Researcher: The surface this antibody Fv covers, on a helix-turn-helix domain protein, is made of two stretches of helix and adjoining loop, one rich in charged side chains and the other largely uncharged.

The target sequence: MRVAFAKALKNARKSRELTQEDFSGVSSRTYLSSLERGQKSPTLDKLQTLAQTIGIHCLSLIALTYLYSEKEKDLETLLLRIKNEVESIKKH

The starting design: VH: QVQLVQSGAEVKKPGASVKVSCKASGYTFPANIMHWVRQAPGQGLEWMGYIKFADGKAKYNEKFKGKATMTSDTSASTAYMELSSLRSDDTAVYYCARRALYTIFFGYWGQGTTVTVSS VL: DIVMTQSPSTLSASVGDRVTITCKASQSVSLLVAWYQQKPGKAPKLLISDAAILQSGVPSRFSGSGSGTEFTLTISSLQPDDFATYFCQQAYNNIWTFGQGTKLEIK

A model of the two together, with the target as the first chain:
């Protein structure tokens, strides 16, 4: 999971043409580097802050992580499963 | 409460240059990038490029390379755009803009700076 | 170079009407389209991001749809405050391009 998240974070950051320095307002360079080397996992609050900095939803980082980890091979199948589970839980 | 406050209107002669400023306040997130957008009188909007405060690097729309130079002063939270070799068709309103949360689209805009180039 | 073409250029409508403005991209831009409202002498206001995501403080009568090359902005019941110029914008590959605008006028 940490290696897959590291890849997801790095690829998402680069897709916006951001460097690690562009995160200096929300994360230390040391912490961000440790995330992108697969050495740490973010808290939920940190995940949201990182996603906001990139300009994507934090669930997009998580979905990309699962795709890179090969736990899910198909994004549409993953999203359908999430939709059905969330709708089922809300009904309770 | 992000606010973008731009410098005042400018009247210039052809061949001169102008430097427009955009001061950001209330700014904590997202990534510190300022976009510039042009609107000629009675015309649509044109993206000109952006400046990144963190490293001072700019990306330009090809149309404005050689015309516009974008810089920043991180300590003042201020972005600048300089237009060189002004021509009458550079007459426009120039906006600075910043993206909204969770998107790369522009949720925050300066009030605009009118630059008039006339002989 | 991606070109965004809006139609119509001018739209006349009455309060209470349902109006639709379309924007066509010269190539696929996925869901990377936004819609802006601009009133005379004012900066544009972001209404819709990422094709269909309504921005905070924007009335629910505004909605967006589309993907790939064709996108629409819909106002379900036109209000007096909605008479303005509307722009679409794409952001594919970190290059931002606006459509030419649609002026929405009172009939």
């Amino acid at each position: 999971m940490r290696v897959a998240f590291a890849k997801a974070l790095k690829n998402a950051r680069k897709s916006r043409e951001l460097t690690q320095e562009d995160f200096s307002g929300v994360s230390s360079r040391t912490y961000l580097s440790s995330l992108e080397r697969g050495q740490k996992s973010p808290t939920l609050d940190k995940l949201q802050t990182l996603a906001q900095t990139i300009g994507i939803h934090c669930l997009s980082l998580i979905a990309l992580t699962y795709l890179y980890s090969e736990k899910e091979k198909d994004l549409e199948t993953l999203l359908l499963r999430i939709k059905n589970e969330v709708e089922s839980i809300k009904k309770h | 409460q992000v606010q973008l406050v731009q410098s005042g209107a400018e009247v210039k002669k052809p061949g001169a240059s102008v430097k427009v400023s955009c001061k950001a306040s209330g700014y904590t997130f997202p990534a510190n990038i300022m976009h510039w957008v042009r609107q000629a009188p009675g015309q649509g909007l044109e993206w000109m490029g952006y400046i990144k405060f963190a490293d001072g690097k700019a990306k330009y729309n090809e149309k404005f390379k050689g015309k516009a130079t974008m810089t920043s002063d991180t300590s003042a939270s201020t972005a600048y755009m300089e237009l060189s070799s002004l021509r009458s068709d550079d007459t426009a309103v120039y906006y600075c803009a910043r993206r909204a949360l969770y998107t790369i689209f522009f949720g925050y805009w300066g009030q605009g700076t009118t630059v008039t180039v006339s002989s | 170079d991606i070109v965004m073409t809006q139609s119509p250029s001018t739209l006349s409508a009455s309060v209470g009407d349902r109006v639709t403005i379309t924007c066509k991209a010269s190539q696929s831009v996925s869901l990377l389209v936004a819609w802006y409202q601009q009133k005379p002498g004012k900066a544009p206001k972001l209404l819709i991001s990422d094709a269909a995501i309504l921005q905070s403080g924007v009335p629910s009568r505004f909605s967006g749809s589309g993907s790939g090359t064709e996108f629409t902005l819909t106002i379900s019941s036109l209000q007096p405050d909605d008479f303005a110029t509307y722009f679409c914008q794409q952001a594919y590959n970190n290059i931002w391009t606006f459509g030419q605008g649609t002026k929405l006028e009172i009939k």

How does the binder sit on that surface?

Modeller: Structures and outcomes alike are computer predictions, not measurements. Numbering is sequential along each chain, and binder residues are marked VH or VL, while unmarked ones are the target's. CDR-H2 and CDR-L3 meet the charged stretch from S15 to D22. CDR-H1 and CDR-H3 cover the stretch from Q48 to H57, with CDR-H3 also reaching R16. Each mutant is compared with the reference, the best design so far.

Researcher: Does VH I104->Y give better affinity than the starting design has?

Modeller: No, predicted affinity is about equal, so the reference stays. In CDR-H3, the isoleucine rests against R16 and the tyrosine does likewise, which suggests room for a ring but little reward for it.

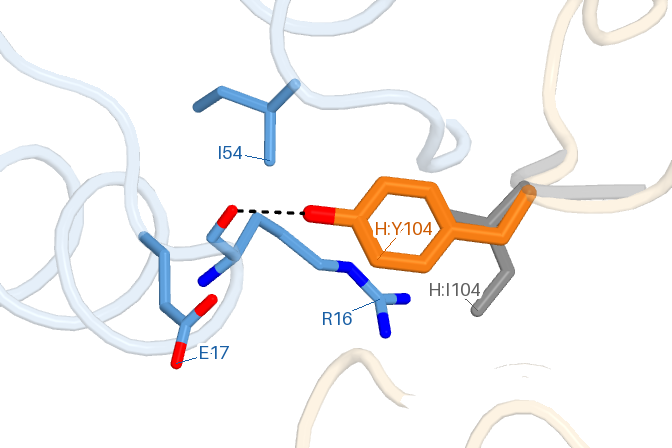
VH I104->Y is shown near R16, E17 and I54, with the old side chain gray, the new one orange and target residues blue. Dashes in these pictures mark polar contacts in a single prediction; a bond that most other predictions lack is treated as absent in the text.

Researcher: Tell me whether VH Y50->L/VH I104->T/VL N94->P affects binding.

Modeller: It seems to: predicted binding weakens greatly, and the mutant is dropped. In the reference, VH Y50 hydrogen-bonds to E17, VH I104 touches R16, and VL N94 hydrogen-bonds to the S15 backbone while lying against R16 and E17. The mutant cannot be placed reliably. All three mutations disturb one patch, so none can be blamed alone.

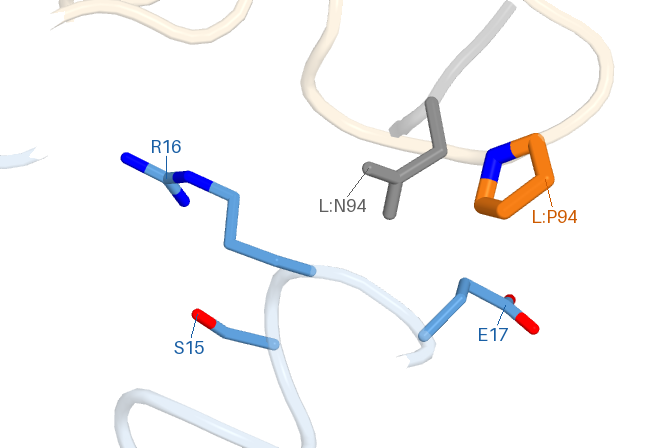
VL N94->P is shown with S15, R16 and E17.

Researcher: Would the VH R99->K mutant outcompete the reference?

Modeller: Plausibly not; they are predicted to be evenly matched, and arginine stays. This CDR-H3 arginine hydrogen-bonds to the backbones of Q52 and T53. Lysine keeps the Q52 bond and rests against T53, so another long, positive donor appears adequate.

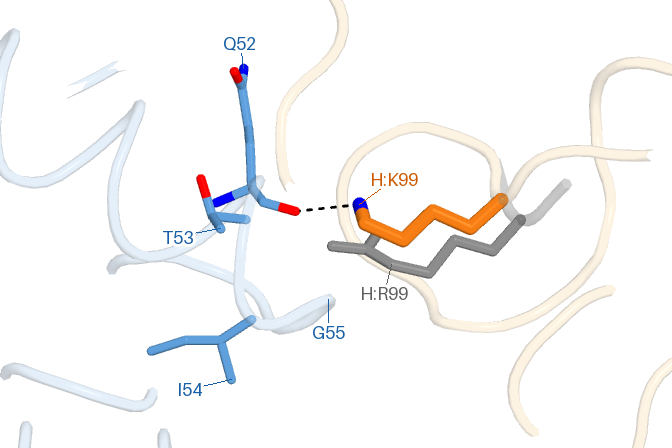
VH R99->K is shown with Q52, T53, I54 and G55.

Researcher: True or false: with VL N94->E, the binder no longer binds as well as the reference.

Modeller: True, it is predicted to bind far less well. The asparagine's contacts from CDR-L3 to S15, R16 and E17 give way to an uncertain placement of the whole binder. Glutamate's side chain cannot donate a hydrogen bond, and its charge may repel E17.

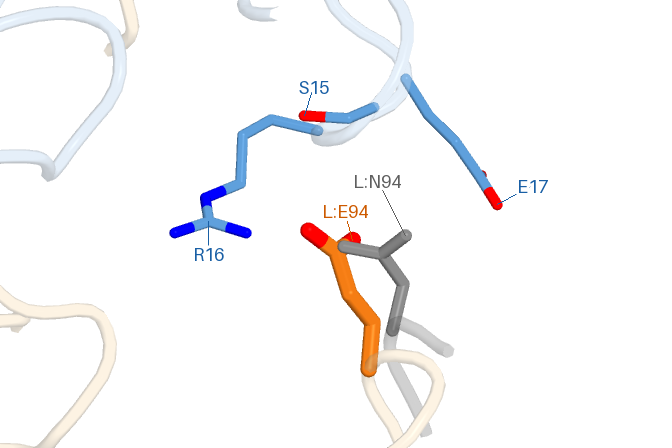
VL N94->E is shown with S15, R16 and E17.

Researcher: Statement: VL N94->D would impair recognition of the target. True?

Modeller: True, predicted recognition is severely impaired, again with no dependable arrangement of the complex. Aspartate is about the size of asparagine, so glutamate's extra length is unlikely to be the whole problem. Loss of the amide donor or the added negative charge would fit both mutants. Asparagine stays.

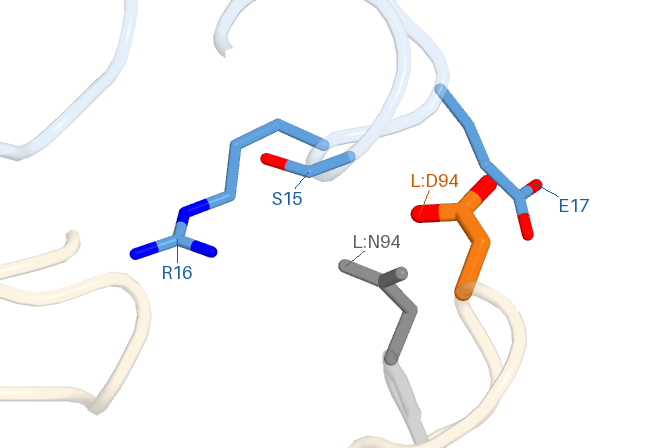
VL N94->D is shown with S15, R16 and E17.

Researcher: Does VH F29->L give better affinity than the reference has?

Modeller: No, computed affinity is about equal, and phenylalanine stays. Neither side chain at this CDR-H1 position keeps a consistent contact with the target, so the hydrophobic swap seems to matter little.

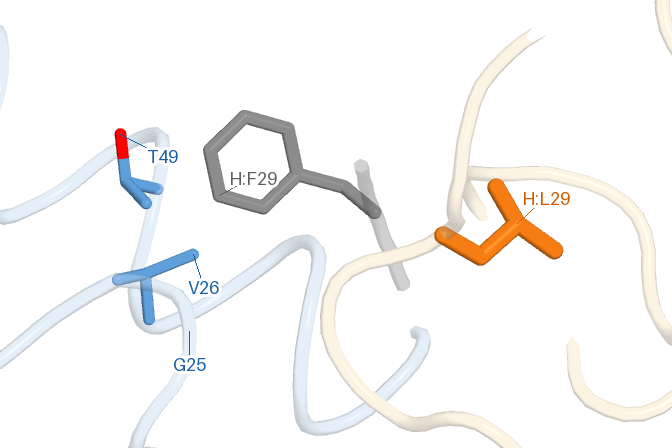
VH F29->L is shown with G25, V26 and T49.

Researcher: Tell me whether VH Y102->P affects binding.

Modeller: It seems to: modelled binding weakens sharply, so tyrosine stays. From CDR-H3, it hydrogen-bonds to Q48 and lies across Q52, I56 and H57. The mutant has no trustworthy placement. Proline removes the ring and hydroxyl and restricts the backbone, any of which could contribute.

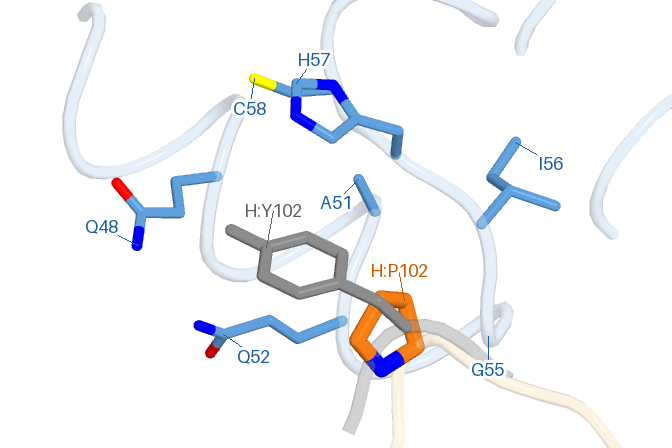
VH Y102->P is laid onto the earlier design's pose, with Q48, A51, Q52, G55, I56, H57 and C58.

Researcher: Would VH T103->S outcompete the reference?

Modeller: Plausibly not; the predictions put them level, and threonine stays. Its backbone hydrogen-bonds to the backbone of G55, whereas serine only grazes that residue. The contacts don't explain why losing the bond costs so little.

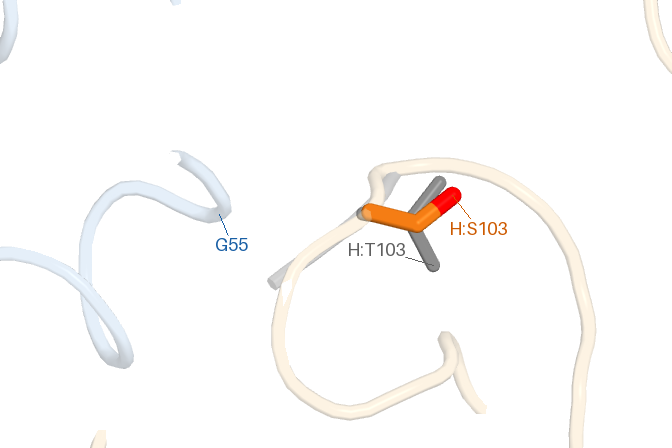
VH T103->S is shown with G55.

Researcher: True or false: with VH D55->S, the binder no longer binds as well as the reference.

Modeller: False; it is predicted to bind far better, and becomes the reference. In CDR-H2, aspartate brushes T19 and serine brushes E21. VH K52 gains packing against D22, but it also does so in several neutral mutants. A likelier explanation is that removing a negative charge eases repulsion near E21 and D22.

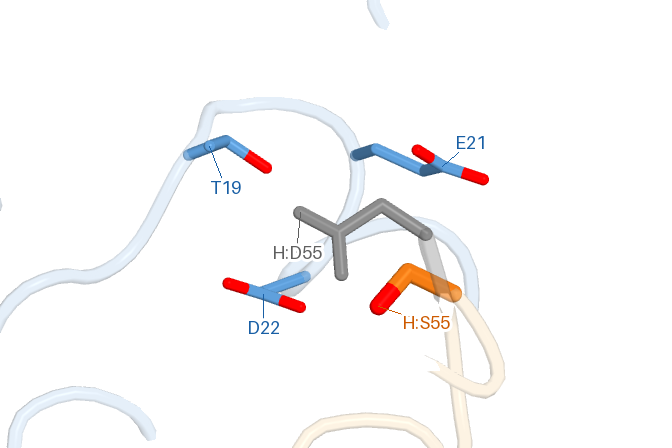
VH D55->S is shown with T19, E21 and D22.

Researcher: Statement: VL N93->G would impair recognition. True?

Modeller: True, recognition is predicted to suffer badly, so asparagine stays. It only skims E17, and glycine makes no lasting contact, but neighbouring VL N94 loses its S15 hydrogen bond and its packing against R16 and E17. Glycine's flexibility may unsettle the loop that positions that neighbour.

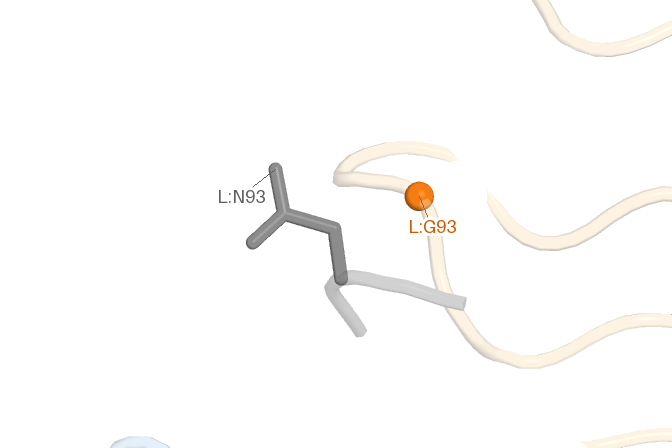
VL N93->G is shown with no target residue close enough to draw.

Researcher: Does VH I33->Y/K52->S/S55->I give better affinity than the reference has?

Modeller: No, predicted affinity is much poorer, and the reference stands. There, VH K52 forms a salt bridge with D22 and a hydrogen bond to the E17 backbone, while VH I33 and VH S55 lightly touch L18 and E21, respectively. The mutant's position is uncertain. Losing the lysine or crowding the interface could each hurt, but these effects aren't separated.

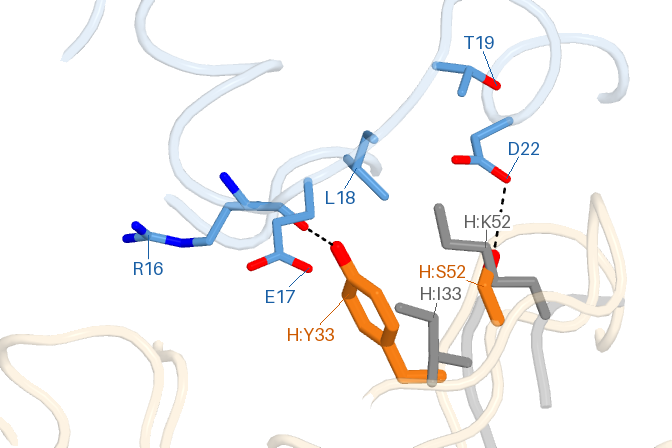
VH K52->S/I33->Y is shown with R16, E17, L18, T19 and D22.

Researcher: Tell me whether VH K52->T/L101->H/Y102->D affects binding.

Modeller: It seems to: predicted binding falls steeply, no reliable complex emerges, and the mutant is dropped. It replaces the lysine paired with D22, the leucine against Q52, and the tyrosine against I56 and H57. Disturbing both stretches at once may explain the loss, though no single mutation is isolated.

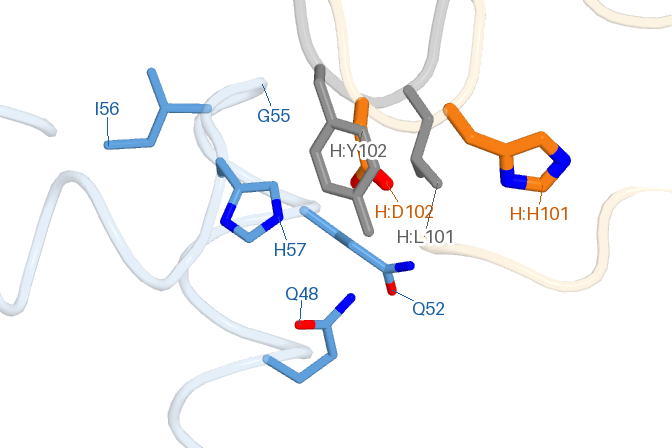
VH Y102->D/L101->H is shown with Q48, Q52, G55, I56 and H57.

Researcher: Would VH I104->L outcompete the reference?

Modeller: No, it is predicted to lose, so isoleucine stays. Leucine still meets R16, and VH K59 gains packing against E17, but VH Y102 loses its contact with I56. Since tyrosine is tolerated here in the starting design, leucine's particular shape may shift CDR-H3 unfavorably.

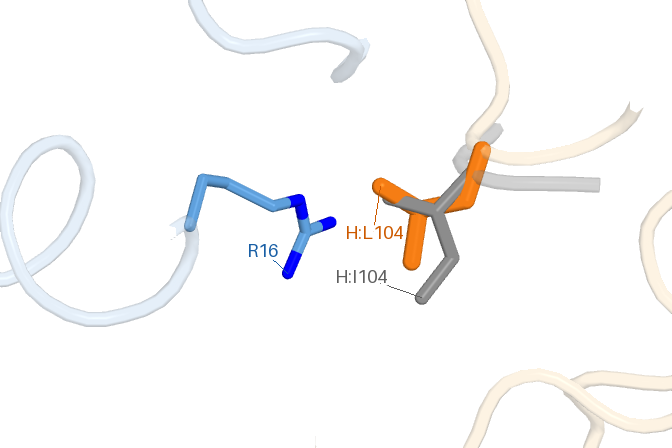
VH I104->L is shown with R16.

Researcher: True or false: with VH P30->Y, the binder no longer binds as well as the reference.

Modeller: False; it is expected to bind about as well, and the reference is unchanged. This CDR-H1 proline sits against G25 in the current reference, while tyrosine only brushes Q52 and T53. The larger ring apparently finds little extra to hold.

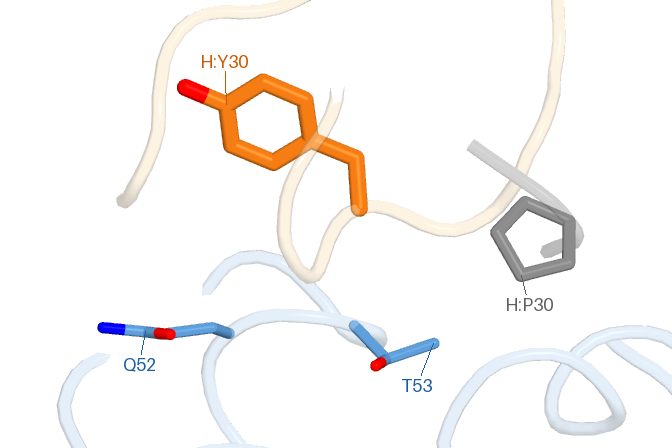
VH P30->Y is shown with Q52 and T53, the old binder laid onto the new pose.

Researcher: Statement: VH P30->F/VH L101->I/VL S30->R would impair recognition. True?

Modeller: Not true; predicted recognition improves, and all three mutations enter the reference. VH F30 trades proline's G25 contact for a light touch on Q52 and T53, and VH I101 meets Q52 as leucine does. In CDR-L1, neither serine nor arginine engages the target consistently. VH A31 gains packing against L18, which may help, but no one mutation can take the credit.

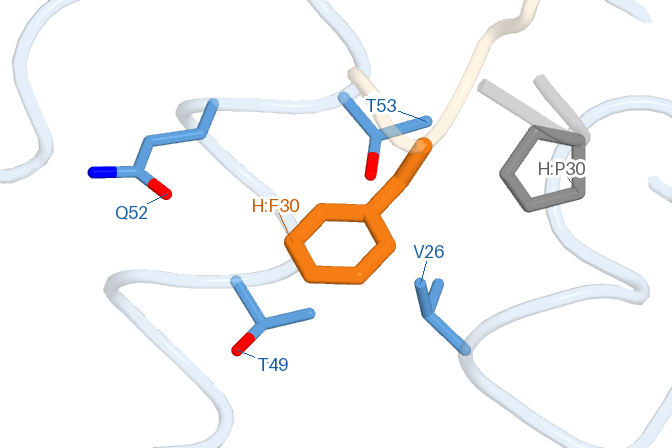
VH P30->F is shown with V26, T49, Q52 and T53, the old binder laid onto the new pose.

Researcher: Does VH N32->P give better affinity than the reference has?

Modeller: Yes, predicted affinity is better, and the mutation is kept. The CDR-H1 asparagine has no stable contact, whereas proline nestles against L18 and T53. VH I33 takes over from VH A31 in packing against L18, and VH R99 gains contact with G55. The compact, nonpolar ring plausibly bridges the two stretches and steadies the loop.

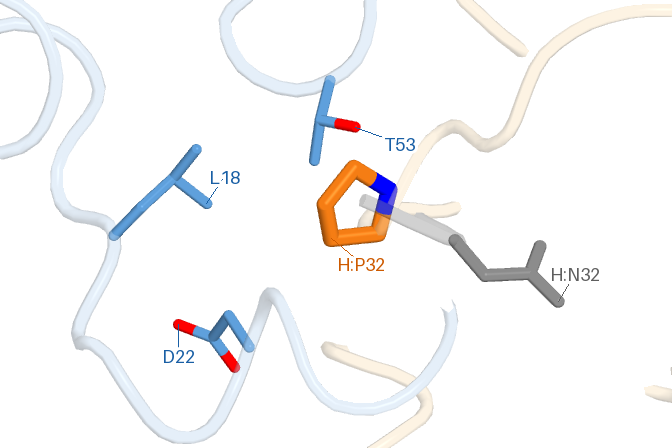
VH N32->P is shown with L18, D22 and T53.

Researcher: Which design is best overall?

Modeller: The one carrying VH P30->F/N32->P/D55->S/L101->I and VL S30->R. It is predicted to bind far better than the starting design, with a confidently modelled interface.

Its sequence: VH: QVQLVQSGAEVKKPGASVKVSCKASGYTFFAPIMHWVRQAPGQGLEWMGYIKFASGKAKYNEKFKGKATMTSDTSASTAYMELSSLRSDDTAVYYCARRAIYTIFFGYWGQGTTVTVSS VL: DIVMTQSPSTLSASVGDRVTITCKASQSVRLLVAWYQQKPGKAPKLLISDAAILQSGVPSRFSGSGSGTEFTLTISSLQPDDFATYFCQQAYNNIWTFGQGTKLEIK

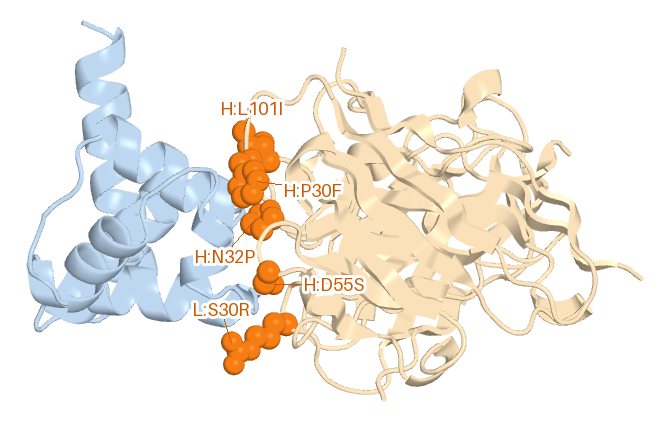
The whole final complex is shown with the target pale blue, the binder pale orange and side chains that differ from the start as orange spheres.

Researcher: What does this target want from a binder?

Modeller: On the charged stretch, the predictions favor hydrogen-bond donors and positive side chains: VH K52 for D22, VH Y50 and VH K59 for E17, and the neutral amide of VL N94 for the S15 backbone, apparently supported by VL N93. Near E21, they strongly favor small, neutral VH S55 over aspartate.

Elsewhere they favor close, largely nonpolar packing. VH P32 spans L18 and T53, with VH I33 also against L18. In the final complex, VH F30 meets V26 and T53, VH F29 and VH I101 meet Q52, and the aromatic VH Y102 covers I56 and H57. A long donor at VH 99, arginine or lysine, reaches the Q52 backbone, and VH T103 pairs with the G55 backbone, though serine is tolerated. Against R16, VH 104 accepts isoleucine or tyrosine.

The predictions argue against acidic residues at VL 94, aspartate at VH 55, glycine at VL 93, proline at VH 102 and leucine at VH 104. Replacing VH K52 also looks risky, although that evidence comes only from combined mutations.